# Mutating a minibinder against a bacterial Fis-type helix-turn-helix regulator

The binder covers the target's N-terminal helix, where nonpolar side chains lie among charged ones, and continues across the following loop onto the next helices. The target is a bacterial transcriptional regulator with a Fis-type helix-turn-helix motif, possibly just one domain of it. The binder has 92 residues and three helices.

Target sequence: MGKEMEQFQADLLESVRQMKAGRAARATKVELTPVAEARAKVGVSQAEFAELLGVSLRTLQDWEQGRRSPSGAAKTLLRVAVKHPEALRDLQVV

Starting binder, the first working design: SDEEEVDLPMRHMKIRSARDLRIAKALAINDVQAYAPESPSKALRAFELGIEYFRRGIAFKERSGKLSPEKLEKLREKLRELEEAYEELKSQ

Here is the predicted structure of the unmutated complex.
């Protein structure tokens, strides 16, 4: 019971210790939903990804939590995000 | 409310179940790791969000009544460790 919270704290703290040391993140393996995985490949915030997909932040959060499934054009954009994440990053005009 | 599509400054996942906690953890850690090499400021913001998820996780456990006051206090000590790390990084 409390071990989940202790592990959460340890993993979160380790992620910033690696950042502070300038090392590439040693991936703490996490299981993401498919939408969250796609966003991770593009490398943007939830708000930025929601804007790219043309959906509300709440809708994206529901998708990333697995409460609802993506629909419409968002399915196509998610496939693009997985296969060609650079294409979506270029749309942000970085 | 949560049902509204309003872009609020505190865009935090609600923690109402153990599943919500696991997903929130995964999202926070992934974002810190993903941003760290390219944008330390975005990684710091993701870390800050992870701390908020941890706070909400403590609140969830407290409401469940399943943890002793001693265990809850231990979790609050771990929260303070995260907050200290955040302030240290923010000052750099």
């Amino acid at each position: 019971m409390g071990k989940e919270m202790e592990q959460f704290q340890a993993d979160l703290l380790e992620s910033v210790r690696q950042m502070k040391a300038g090392r590439a993140a040693r991936a703490t393996k996490v299981e993401l939903t498919p939408v969250a995985e796609a966003r991770a490949k593009v490398g943007v915030s939830q708000a930025e990804f929601a804007e790219l997909l043309g959906v509300s932040l709440r809708t994206l959060q529901d998708w990333e939590q697995g409460r609802r499934s993506p629909s419409g054009a968002a399915k196509t954009l998610l496939r693009v995000a997985v296969k060609h994440p650079e294409a979506l990053r270029d749309l942000q005009v970085v | 409310s949560d049902e509204e599509e309003v872009d609020l400054p505190m865009r935090h996942m609600k923690i109402r179940s153990a599943r919500d906690l696991r997903i929130a953890k995964a999202l926070a850690i992934n974002d810190v790791q993903a941003y760290a090499p390219e944008s330390p400021s975005k990684a710091l913001r993701a870390f800050e969000l992870g701390i908020e998820y941890f706070r909400r996780g403590i609140a969830f456990k407290e409401r469940s009544g399943k943890l002793s006051p001693e265990k809850l206090e231990k979790l609050r000590e771990k929260l303070r460790e995260l907050e200290e790390a955040y302030e240290e990084l923010k000052s750099q």

All structures and effects here are computed predictions and may not reflect real binding.

## 1. K25R, V32I

The K25R/V32I variant's predicted affinity is about the same as the starting design's. In binder helix 1, R25 keeps lysine's salt bridge to target D11 and its contact with F8, as suits another long cation. The larger I32 reaches target M19 as well as S15, but binder A36 loses M19, so the changes may cancel. Neither mutation is kept.

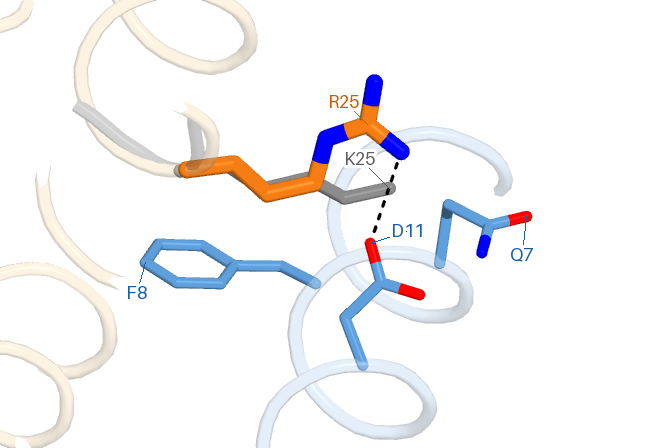
K25R beside target Q7, F8 and D11, with the old side chain gray, the new one orange and target residues blue. Here and below, any dashes link polar atoms that lie close in one sampled model; the text goes by what most predictions agree on, which may be fewer bonds.

## 2. E5D, Q92F

For predicted binding, E5D with Q92F is detrimental. Both lie in the binder's terminal loops, where E5 has no stable target contact and Q92 only grazes target K20. The variant cannot be placed reliably on the target, which these sparse contacts do not explain. The working design stands.

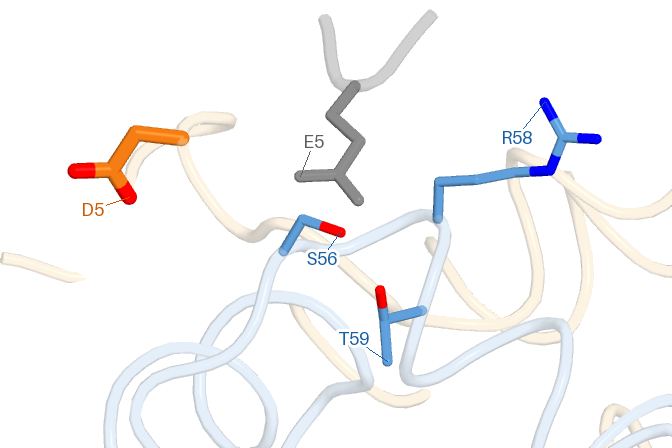
E5D overlaid on the earlier complex, with target S56, R58 and T59.

## 3. R22K, F54K

Here R22K with F54K sharply lowers predicted binding, and no dependable complex emerges. Binder R22 has no lasting target contact, whereas F54, in helix 2, rests against target M5, F8 and Q9. Putting a charge into this largely nonpolar patch is the likelier cause, though it is not tested alone. Both mutations are dropped.

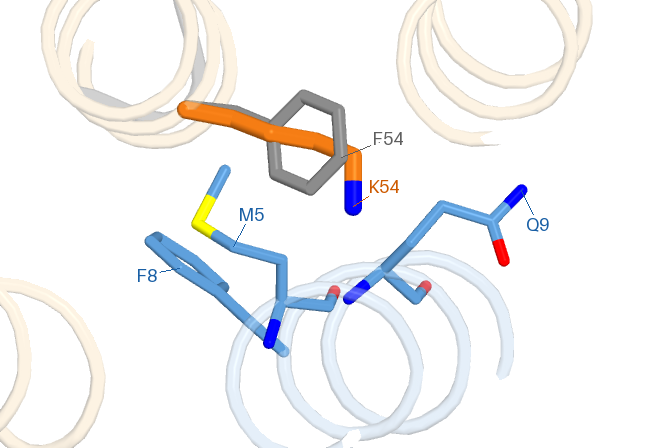
F54K overlaid on the earlier complex, with target M5, F8 and Q9.

## 4. M13L, R19Q

The effect of M13L and R19Q on predicted binding is positive. Binder M13, in the opening loop, lies against target Q65, and R19, in helix 1, hydrogen-bonds to that residue's backbone. Afterward, L13 has no consistent partner and Q19 hydrogen-bonds to target E64. A neutral amide may sit more comfortably than arginine near target R39, but the mutations cannot be credited separately. This variant becomes the working design.

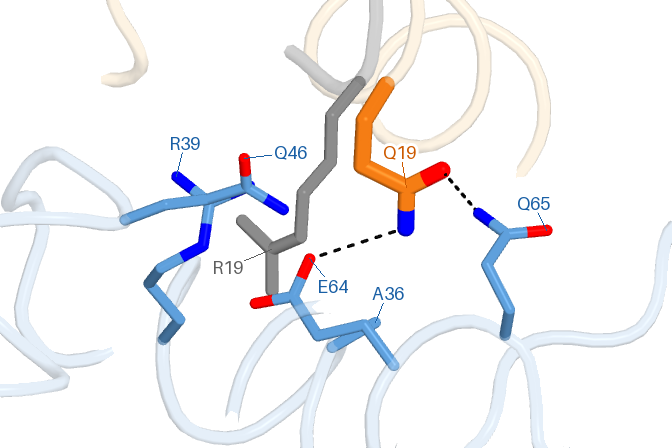
R19Q with the old binder overlaid on the new complex, near target R39, Q46, E64 and Q65.

## 5. D20N, A26T, F47M, F54W

The D20N/A26T/F47M/F54W variant's predicted affinity falls steeply, and its placement is uncertain. N20 lacks the charge behind binder D20's salt bridge to target R39, and T26 adds a polar branch where alanine meets target V30 and L32. In helix 2, M47 replaces the ring lying on target L12 and V16, while W54 enlarges the one on M5, F8 and Q9. Any of these could disturb the fit, and none is kept.

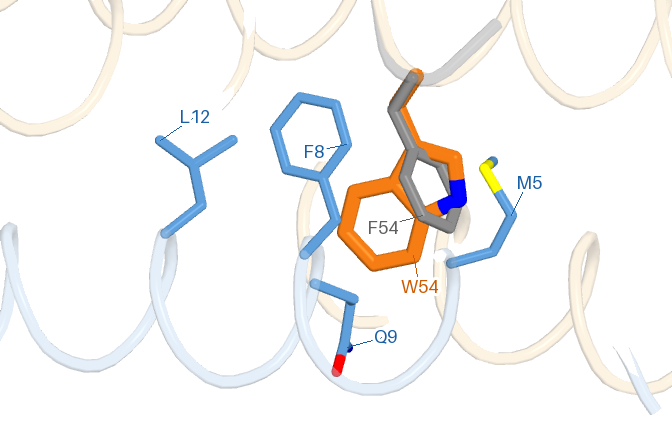
F54W overlaid on the earlier complex, with target M5, F8, Q9 and L12.

## 6. K14P, I23L, Y53L, K71E

For predicted binding, the combination of K14P, I23L, Y53L and K71E is beneficial. Binder K14 has no settled contact, but P14 lies against target V44 and S45; its ring may stiffen the loop in a useful shape. In helix 1, L23 keeps isoleucine's contact with target L32 and trades A36 for R39 and A40.

Nearby, binder H12 gains target G43, D20 gains S45, and Q19 moves from E64 to Q46. Binder position 53 only brushes target F8 with either side chain, and 71 stays unengaged. The gain plausibly comes from around the target's G43–Q46 turn. All four mutations enter the working design.

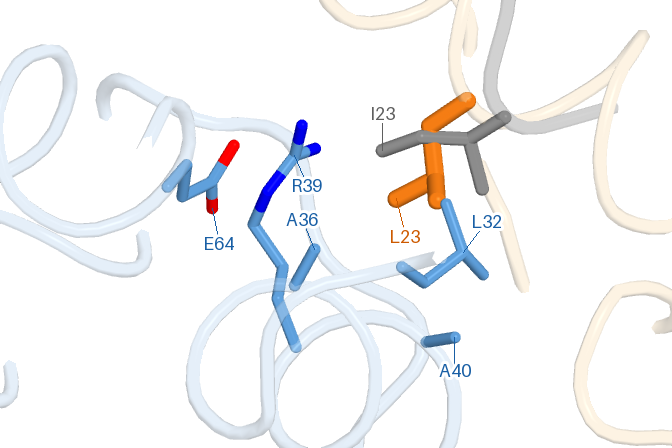
I23L among target L32, A36, R39 and A40.

## 7. P14M, I58V

Here P14M with I58V lowers predicted binding. Binder M14 forms a backbone hydrogen bond with target G43 but gives up proline's contacts with V44 and S45, and binder H12 loses G43. Position 58, in helix 2, hardly reaches target M5 either way, so the more flexible loop is the stronger suspect. The working design is unchanged.

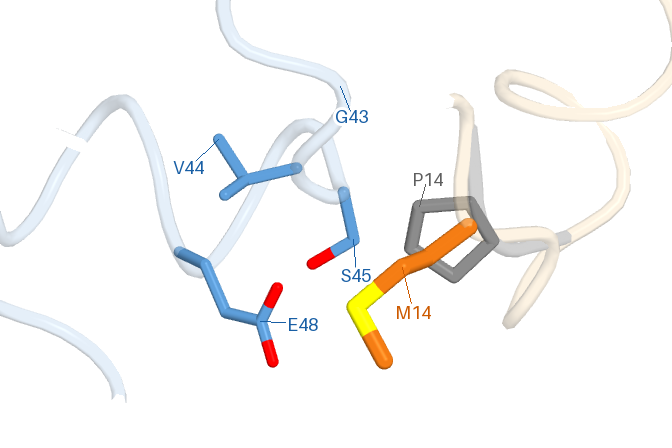
P14M beside target G43, V44 and S45.

## 8. Q19R, L23I

The effect of Q19R and L23I on predicted binding is strongly negative. Both restore starting residues in helix 1. R19 loses glutamine's contact with target Q46, I23 only skims target L32 and A40, and binder D20 loses S45 and its hydrogen bond to the Q46 backbone. Arginine may be repelled by target R39, and isoleucine's branch near the backbone may fit less well than leucine's. Q19 and L23 stay.

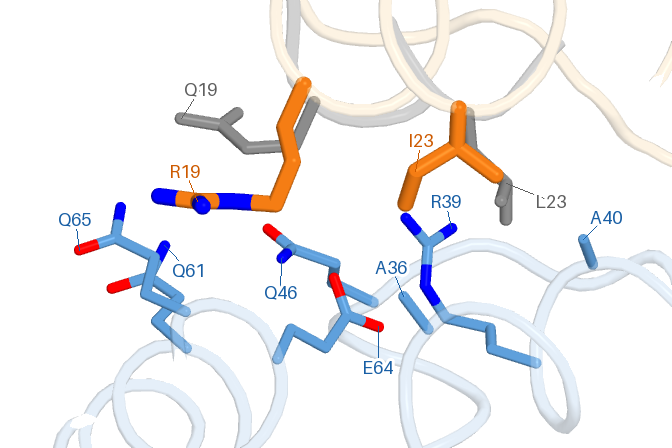
L23I and Q19R near target R39, A40, Q46, E64 and Q65.

## 9. I29Q, Q33E

The I29Q/Q33E variant's predicted affinity decreases. Both sites are in binder helix 1. I29 touches target D11 and L12; Q29 keeps D11 and hydrogen-bonds to the T28 backbone, but leaves L12. E33 hydrogen-bonds to target S15, which Q33 scarcely reaches. The new polar contacts may not repay the cost of shedding water, especially for an acid on the same helix face as target D11. The variant is set aside.

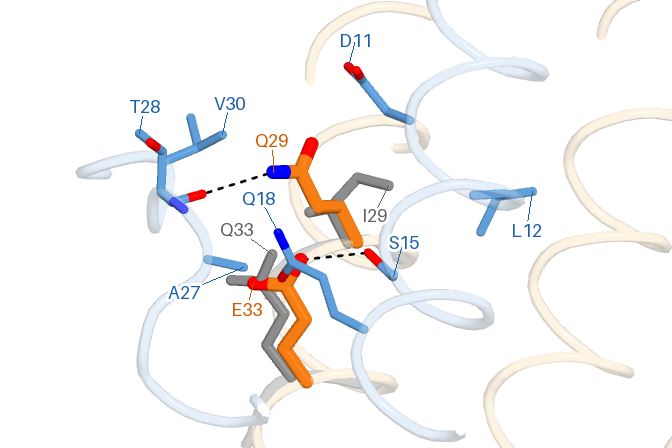
Q33E and I29Q near target D11, L12, S15 and T28.

## 10. P14M, Q19S

For predicted binding, P14M with Q19S is detrimental. Binder M14 again loses target V44 and S45, this time only grazing G43. The shorter S19 hydrogen-bonds to target Q46, where glutamine rests against it, and this apparently does not compensate for the looser loop. Neither mutation is carried forward.

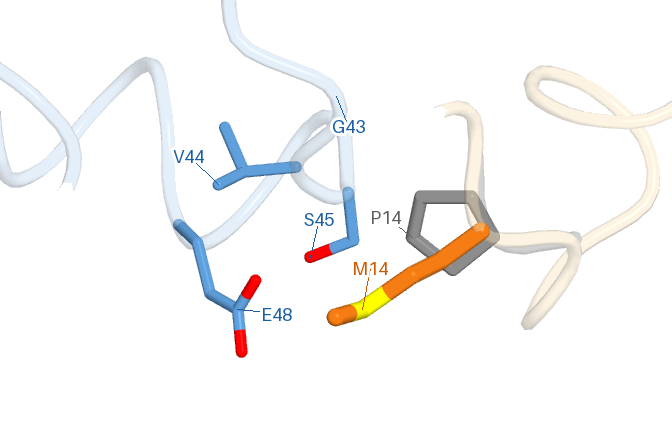
P14M near target G43, V44, S45 and E48.

## 11. P9V, P14A

Here P9V with P14A greatly lowers predicted binding. Binder V9 retains proline's contact with target K41 and adds A40, but A14 loses V44 and S45, and binder H12 again leaves G43. The shared losses with methionine and alanine suggest that proline's shape matters at 14, although removing a second loop proline may add to the cost. The working design keeps both.

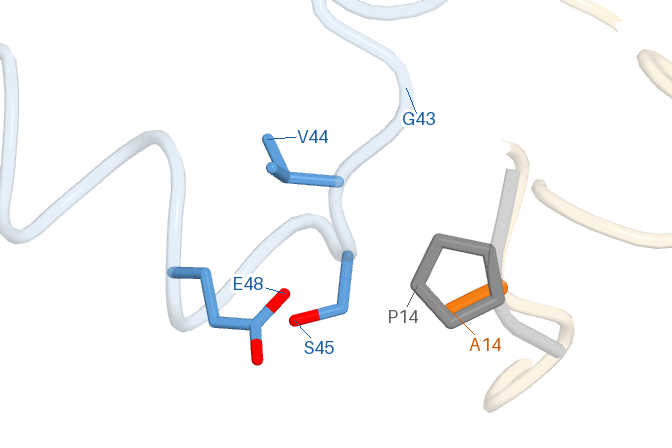
P14A beside target G43, V44 and S45.

## 12. R16Y, A28R

The effect of R16Y and A28R on predicted binding is severely negative, leaving no trustworthy model of the complex. Tyrosine cannot supply the salt bridge from binder loop residue R16 to target E48. In helix 1, R28 puts a long, charged chain where a small methyl group meets target F8. Lost charge pairing, crowding or both could be responsible. The variant is discarded.

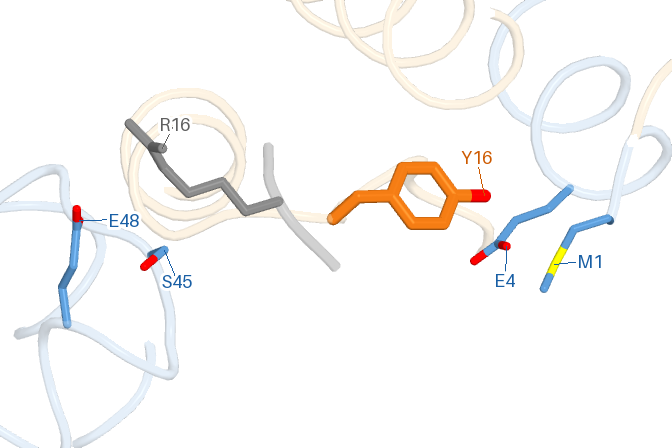
R16Y overlaid on the earlier complex, with target S45 and E48.

## 13. K61R, L82A

The K61R/L82A variant's predicted affinity drops. In binder helix 2, K61 touches target M1 and M5 and hydrogen-bonds to the M1 backbone; R61 exchanges these for a salt bridge to E4. In helix 3, L82 covers target Q9, L12 and L13, which alanine is too short to do. Lost nonpolar contact at either site could explain the result. The working design stands.

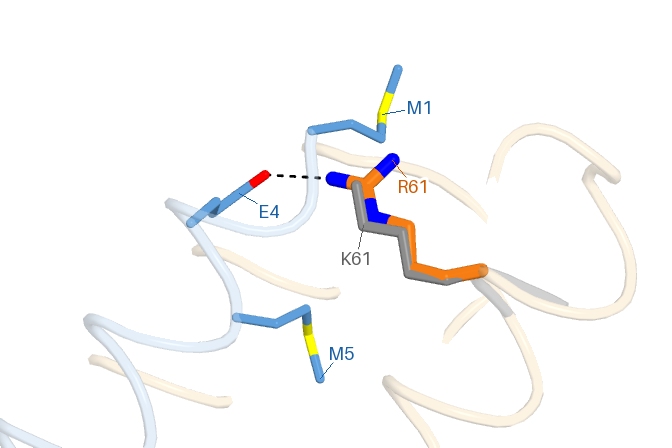
K61R beside target M1, E4 and M5.

## 14. R16K, A43G

For predicted binding, R16K with A43G is beneficial. Binder K16 preserves the salt bridge to target E48 and also settles against S45, perhaps because its slimmer tip fits closer to the turn. Position 43, in helix 2, is at the edge of target M19's reach before and after, so the contacts reveal no role for glycine. Both mutations join the working design.

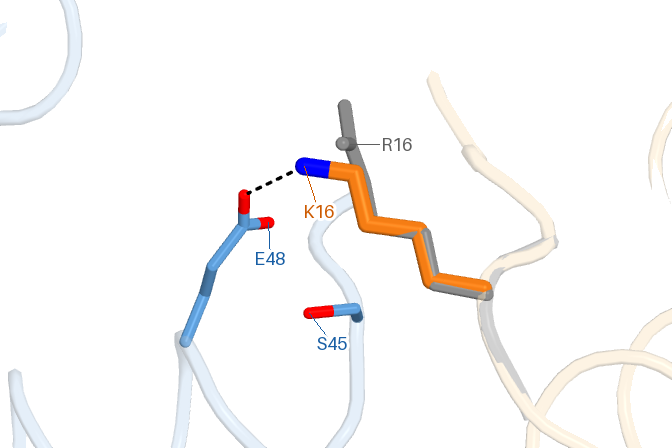
R16K beside target S45 and E48.

## 15. Q19T, A28L, N30W, F47I

Here Q19T, A28L, N30W and F47I together lower predicted binding drastically, and the binder's position becomes unreliable. In helix 1, T19 shortens the side chain touching target Q46, L28 adds bulk against target F8, and W30 replaces the amide bonded to the target V30 backbone. In helix 2, I47 removes the ring covering target L12 and V16. Crowding and lost contacts are both plausible, and no mutation is retained.

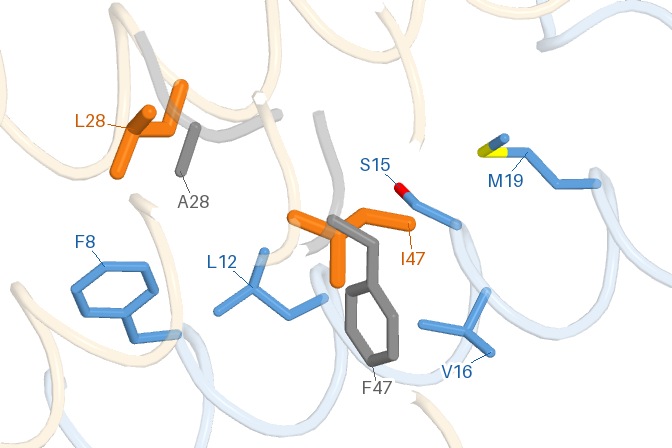
F47I and A28L overlaid on the earlier complex, with target F8, L12 and V16.

## 16. K16V, L27A, I29M, E71Y

The effect of K16V, L27A, I29M and E71Y on predicted binding is negative. Binder V16 cannot pair with target E48, A27 largely withdraws from target A40, and binder K25 loses its salt bridge to D11. In return, M29 adds target L12, and Y71, in helix 3, touches target G2 and hydrogen-bonds to E6, where glutamate has no partner. The losses seem to outweigh these gains, and the working design is unchanged.

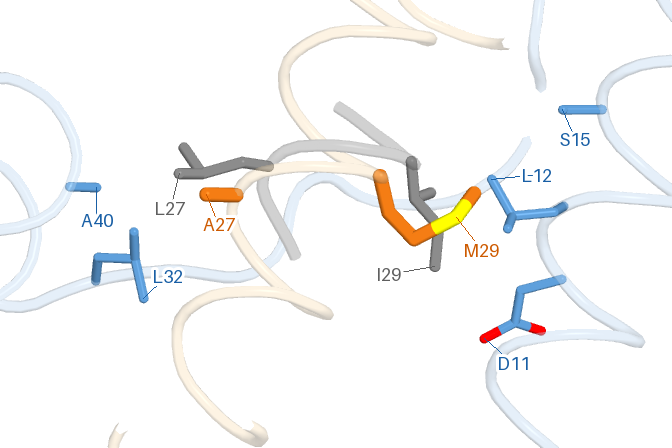
I29M and L27A near target D11, L12, L32 and A40.

## The final design and what the target favors

Variant 14 is the best overall, carrying M13L, K14P, R16K, R19Q, I23L, A43G, Y53L and K71E. Its interface is modelled with confidence, and its predicted binding is far better than the starting design's.

Final sequence: SDEEEVDLPMRHLPIKSAQDLRLAKALAINDVQAYAPESPSKGLRAFELGIELFRRGIAFKERSGKLSPEELEKLREKLRELEEAYEELKSQ

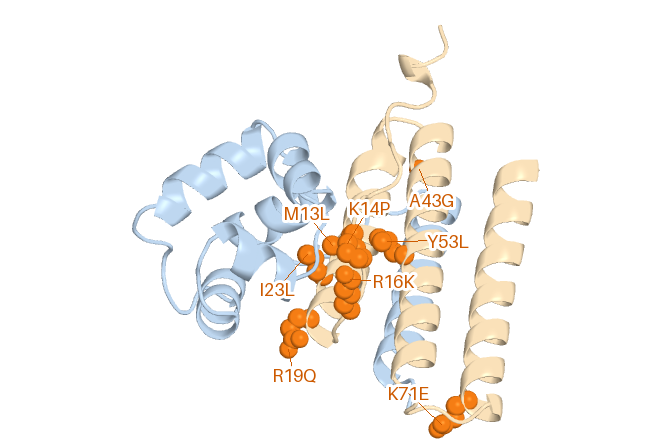
The whole final complex, with the target pale blue, the binder pale orange and side chains that differ from the start as orange spheres.

Mutations always come in groups here, so preferences at single positions are inferences. Along the target's first helix, the predictions favor nonpolar cover: binder L21 and F54 over target M5 and F8, F47 over L12 and V16, L82 over L12 and L13, and L89 over V16 and M19. They also favor a small residue at binder 28, facing target F8, and a cation at 25 for target D11.

Around the target's G43–Q46 turn and the flanking helices, they favor binder proline at 14, lysine at 16 for target E48, glutamine at 19 against Q46, aspartate at 20 for R39, and leucine at 23 against L32 and A40.

The predictions disfavor variants that replace either phenylalanine or P14, enlarge A28, remove the charge at 16, or shorten L27 or L82. An added hydrogen bond or salt bridge is not expected to be enough when existing close contacts are lost with it.